# A nanobody at the strands of a DUF7352 domain

The starting design is a nanobody of 115 residues, modelled against a DUF7352 domain-containing protein from Pseudomonadota. All structures and binding outcomes here come from prediction, and nothing was measured.

Target sequence: MRIWKFPLVVTDRQSVLMPAGANLLDVQMQGDECCLWALCDEKAPLSTRHLAMYGTGNPMPDNPGKYVATFQMRGGSLVFHAFESPDLTYTGH

Starting nanobody: QVQLQESGGGLVQAGGSLRLSCAVSGITFSEADMYWYRQAPGKQRELVAIIDDEGTTNYADSAKGRFTISRDNTKNTVYLQMDNLKPEDTAVYYCNAQYEDDMYWGQGTQVTVSS

Residues are numbered sequentially along each chain, without an antibody numbering scheme.

The nanobody sits mainly on the target's strands, using its three binding loops (CDRs) and its framework. D33 in CDR1 and D53 in CDR2 form salt bridges with target R2, while D33 and I50 lie against target W4. In CDR3, Q98, D101 and M103 gather around target K5. From the framework, Y37 and W105 rest on target P7, Q44 meets target Q14, and L47 touches target L17 and L46.

Each step mutates the best design so far and is compared with it.

## CDR2 beside target W4 and L46

Step 1 makes Y59Q in CDR2, and computed binding is essentially unchanged. The tyrosine only grazes target L46, as does the glutamine, so this position probably contributes little. Binder E54 also comes near the like-charged target E42. Y59 stays.

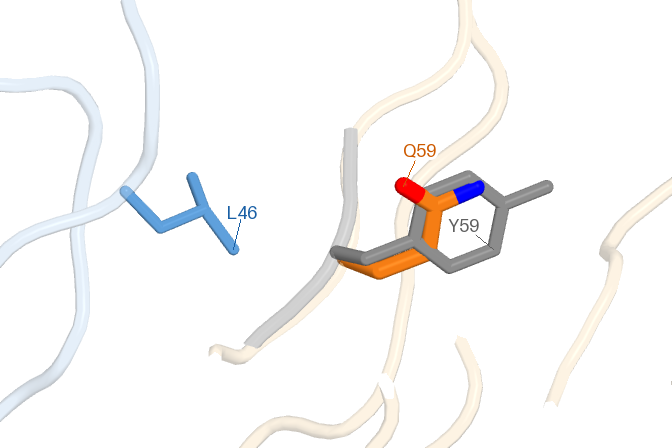
Y59Q beside target L46, with the old side chain gray, the new one orange and target residues blue. Throughout, dashed lines are the polar contacts of just the one model drawn; some don't hold up in repeat predictions, and the text doesn't count them.

Step 2 tries I50L, which gives a predicted loss. Isoleucine packs against target W4, whereas with leucine the nanobody has no reliable modelled placement. The two are equal in size and similarly hydrophobic but branch at different carbons, which suggests that shape matters here. I50 is retained.

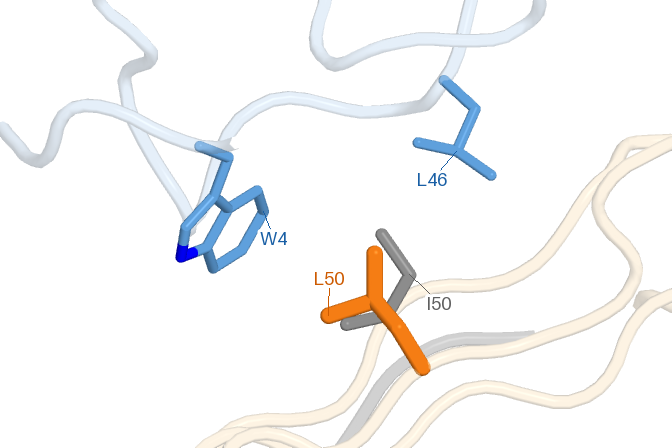
I50L with target W4 and L46.

In step 3, N58L, computed binding goes up. The asparagine hydrogen-bonds to the backbone of target A44 and touches target L46. Leucine gives up that bond but packs against target W4, E42 and L46. Covering the nonpolar surfaces of W4 and L46 together plausibly outweighs the lost bond, even though two CDR3 contacts, with target W37 and E33, also disappear. N58L is carried forward.

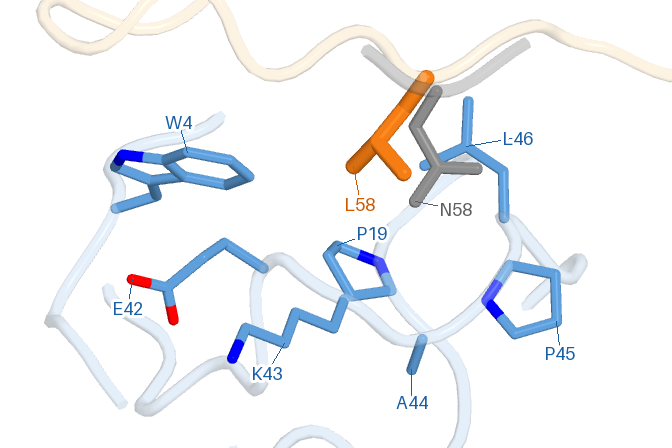
N58L among target W4, E42, A44 and L46.

## CDR3 at target K5, and CDR2 at target E42

Step 4 introduces M103Q in CDR3, and the predicted effect is strongly negative. Methionine lies against target K5 and P7; with glutamine, the complex cannot be modelled with confidence. A polar amide is probably a poor substitute for a nonpolar chain beside a proline ring and the hydrocarbon stem of a lysine. M103 remains.

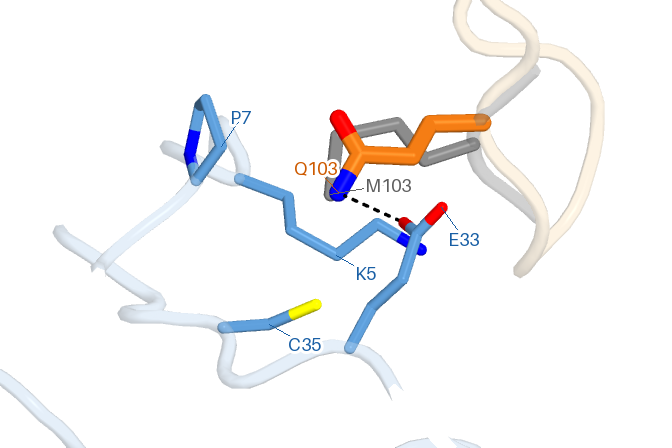
M103Q with target K5, P7, E33 and C35.

Step 5, D52N in CDR2, is predicted to be tolerated, with no real change. The aspartate sits close to target E42, another negative charge, and asparagine replaces that pairing with a hydrogen bond. This looks like better chemistry, yet it brings no computed benefit, and the contacts do not say why. The mutation is not adopted.

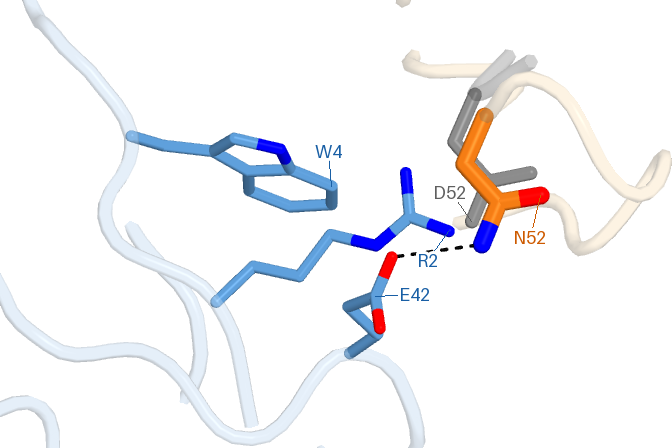
D52N near target R2, W4 and E42.

Step 6 makes Q98W in CDR3, a large predicted loss. Glutamine packs against target K5 and hydrogen-bonds to its backbone, and the tryptophan variant finds no dependable position on the target. An amide can pair with the exposed backbone of a strand in a way that a bulky ring may be unable to copy. Q98 is kept.

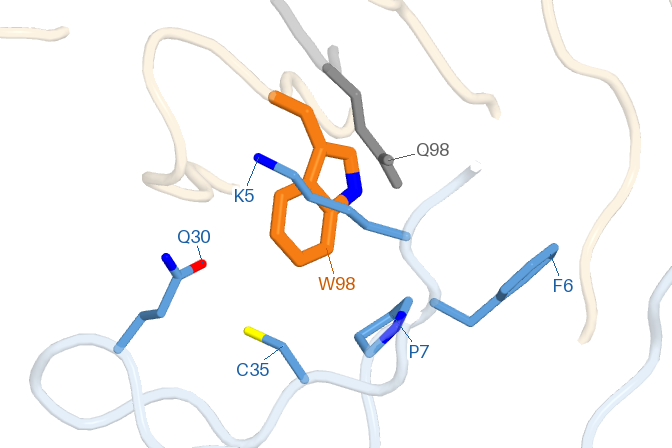
Q98W with target K5, F6 and P7.

The mutation in step 7, D101Y, is predicted to be very harmful. Binder D101 hydrogen-bonds to target K5 through its own backbone, and with tyrosine the placement becomes uncertain. Tyrosine has the same backbone atoms, so that contact alone does not explain the result. The small acidic side chain may help shape CDR3 or complement the lysine's charge, and it stays.

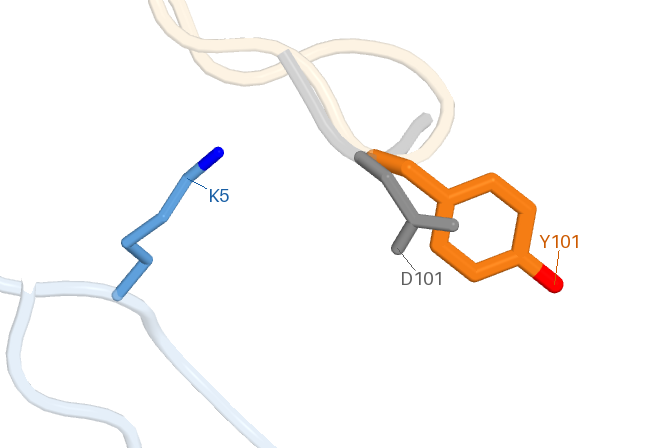
D101Y beside target K5.

With M103D in step 8, computed binding goes down. Aspartate still touches target K5 and adds a salt bridge to it, but the packing on target P7 is lost, along with binder D101's backbone bond. Elsewhere, binder Y35 meets target W4, and binder Q44 moves from target Q14 to V9. As with glutamine, a polar group seems not to replace methionine's nonpolar packing, even when it offers a matching charge. M103D is set aside.

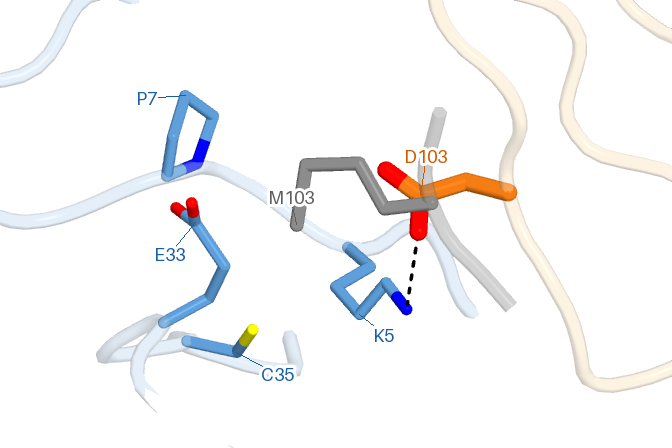
M103D with target K5, P7, E33 and C35.

## The strand from target R2 to K5

Step 9 combines D33N and D53E, and the pair is predicted to be highly damaging. Both aspartates form salt bridges with target R2, and D33 also hydrogen-bonds to target W4. The double mutant yields no trustworthy arrangement. Removing one charge and moving the other outward may upset the fit around the arginine, but their effects cannot be separated. Neither is kept.

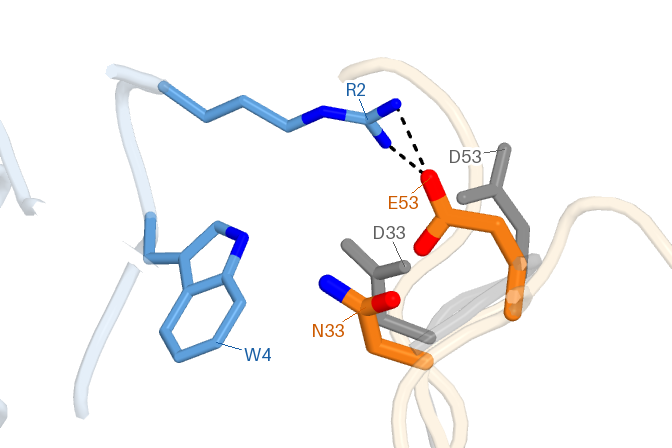
D33N and D53E with target R2 and W4.

Step 10 pairs I50F with D52N, and computed binding drops sharply. Before the change, I50 packs on target W4 and D52 lies near target E42; afterwards, the model cannot place the nanobody with confidence. D52N alone was harmless in this same design, so suspicion falls on the phenylalanine. Together with I50L, this suggests that the space beside W4 suits isoleucine's particular shape. Both mutations are dropped.

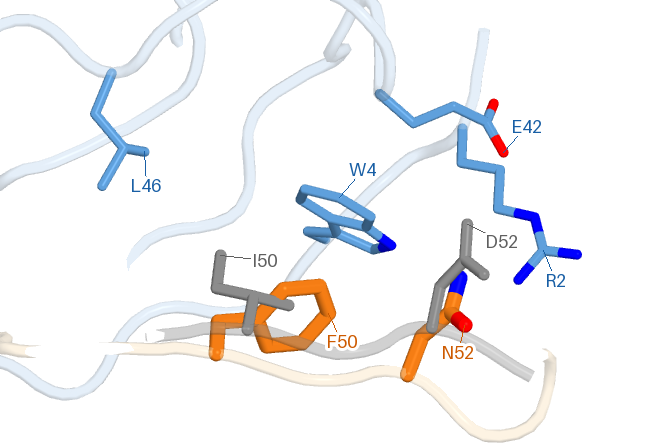
I50F and D52N with target R2, W4, E42 and L46.

For Q98L in step 11, the predicted effect is strongly negative. Leucine's side chain cannot make glutamine's hydrogen bond to the target K5 backbone, and no convincing complex emerges. Leucine is far smaller than tryptophan, so the missing amide explains both results better than bulk does. Q98 again stays.

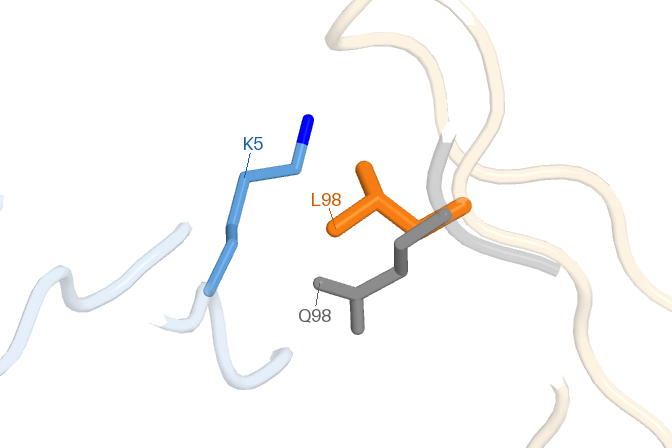
Q98L beside target K5.

Step 12 makes D52T and D53N together, for a predicted gain. Threonine removes the negative charge at position 52 and packs against target R2, W4 and E42. Asparagine trades the salt bridge with target R2 for a hydrogen bond. Binder Y35 now packs on target W4 and hydrogen-bonds to it, while binder E54 approaches the like charge of target E42.

Since D52N was neutral, added packing is a likelier explanation than charge relief at position 52 alone, though neither mutation can be credited separately. Both enter the best design so far.

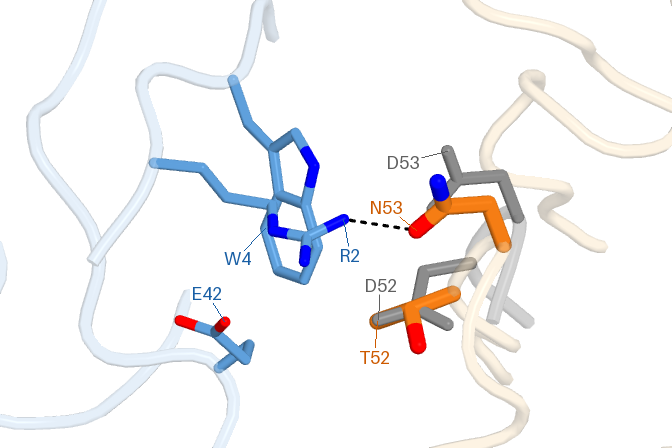
D52T and D53N with target R2, W4 and E42.

## CDR1 and the other loops around target W4

In step 13, Y35F in CDR1 is predicted to be highly advantageous. Removing the hydroxyl costs a hydrogen bond to target W4, but the ring still packs there. Binder Q98 now reaches W4 as well, and binder Q44 touches target V9. A partly buried hydroxyl must shed water and needs room, so the plain ring may allow a better fit around the tryptophan. Y35F is carried forward.

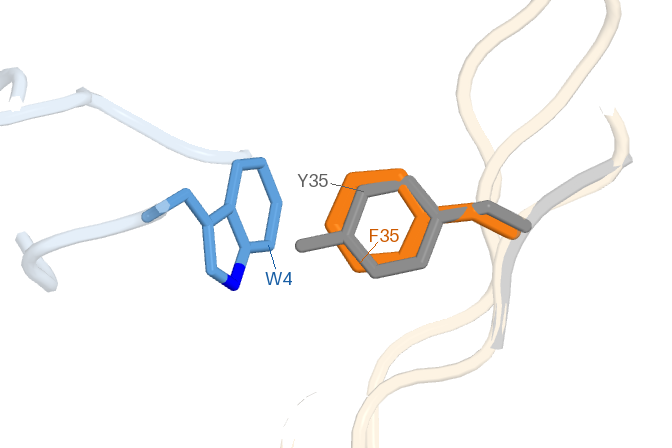
Y35F beside target W4.

Step 14, T56N in CDR2, is predicted to be harmless but no more than that. Threonine only brushes target E42, and asparagine makes similarly faint contact with target E42 and K43. Exchanging small polar residues at the rim appears to matter little, and T56 remains.

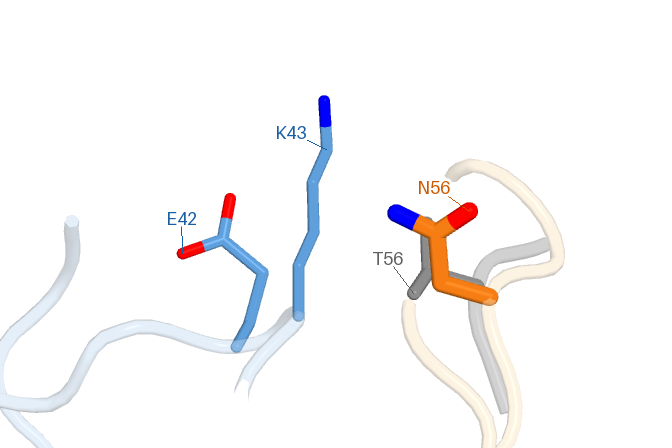
T56N near target E42 and K43.

Step 15 combines F35Y with D102R, and computed binding falls steeply. Tyrosine restores the hydrogen bond to target W4, while binder Q98 loses its packing there. Position 102 in CDR3 hardly reaches target K5, whether as aspartate or arginine. Undoing step 13 could account for the loss, leaving the arginine's own effect unknown. Neither mutation is adopted.

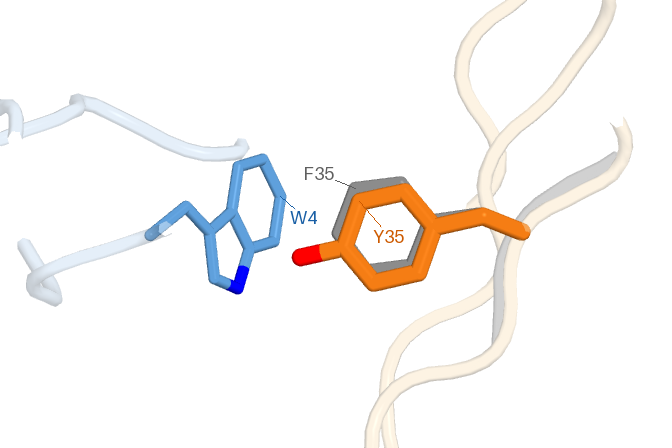
F35Y beside target W4.

Step 16 tries D33K in CDR1, which is predicted to be very damaging. Aspartate packs on target R2 and W4, with a salt bridge to the first and a hydrogen bond to the second. Lysine keeps only the W4 packing, and binder F35 and T52 lose their contacts with W4 and R2, respectively. Binder Q44 leaves target V9 and gains backbone bonds to target R13 and S15. A positive charge near the arginine probably unsettles the whole cluster, so D33 is retained.

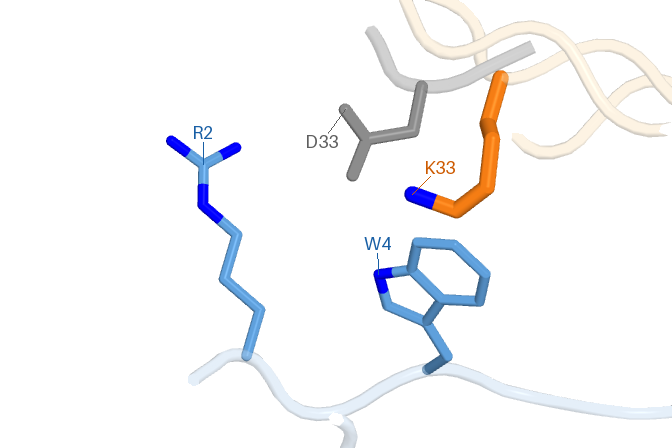
D33K with target R2 and W4.

Step 17 makes D33F and Q98S, and the result is a large predicted loss. Phenylalanine touches target R2 and W4 but makes neither of the aspartate's polar bonds. Serine, probably too short, has no lasting contact where glutamine held target W4 and K5. Binder F35 loses W4 and binder L47 loses target L46, though binder D101 gains a salt bridge to K5. Either mutation could be responsible, and both are discarded.

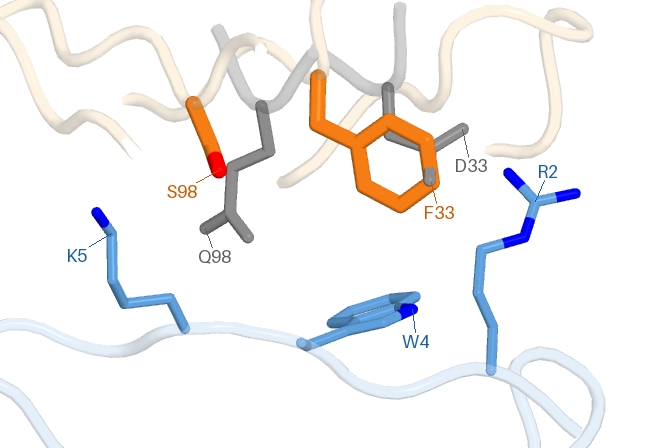
D33F and Q98S with target R2, W4 and K5.

In step 18, F35Y with M103S is predicted to be very harmful. Tyrosine again hydrogen-bonds to target W4, and serine scarcely meets target K5, where methionine packed. Earlier steps favor both phenylalanine at 35 and methionine at 103, so both mutations may contribute. Neither is kept.

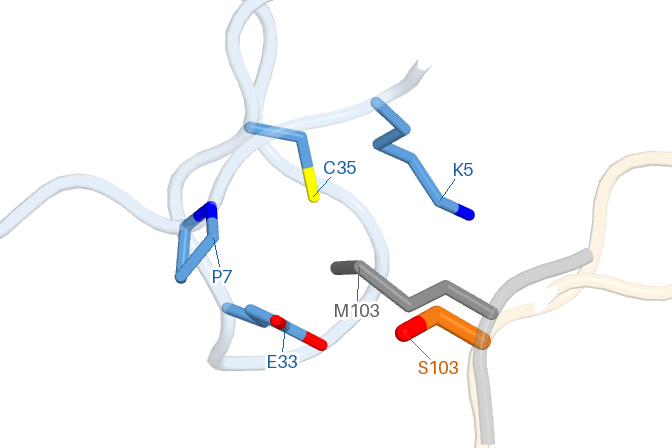
M103S with target K5, P7, E33 and C35.

## The whole interface

The best design overall comes from step 13 and carries Y35F, D52T, D53N and N58L. Its computed binding is far better than that of the starting design, and its interface is modelled with confidence.

Final nanobody: QVQLQESGGGLVQAGGSLRLSCAVSGITFSEADMFWYRQAPGKQRELVAIITNEGTTLYADSAKGRFTISRDNTKNTVYLQMDNLKPEDTAVYYCNAQYEDDMYWGQGTQVTVSS

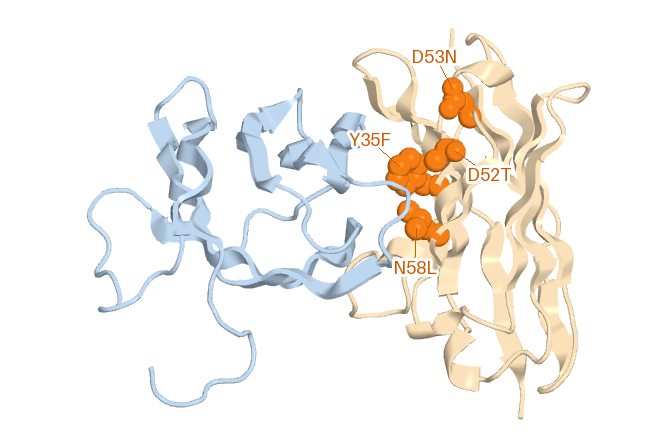
The final complex, with the target pale blue, the binder pale orange and the side chains that differ from the start as orange spheres.

The predictions favor a binder that closely surrounds target W4 with largely nonpolar surfaces: phenylalanine at 35, isoleucine at 50 and leucine at 58, which also reaches target L46. At target R2 they favor an aspartate at 33, supported by threonine at 52 and asparagine at 53, which were favored as a pair. Binder E54 also forms a salt bridge with R2 in the final model.

At target K5, the predictions favor glutamine at 98 to bond to the backbone, aspartate at 101, and the long nonpolar chain of methionine at 103. Framework Y37 and W105 cover target P7, and L47 covers target L17 and L46, but these were never varied. The rim positions 56 and 59 were indifferent to the mutations tried.

The changes to avoid, by these predictions, are a positive charge at 33, a hydroxyl on the ring at 35, a different shape at 50, loss of the amide at 98, tyrosine at 101 and polar replacements at 103. An extra hydrogen bond or salt bridge does not by itself raise computed binding on this target, and each predicted gain comes with more packing around W4.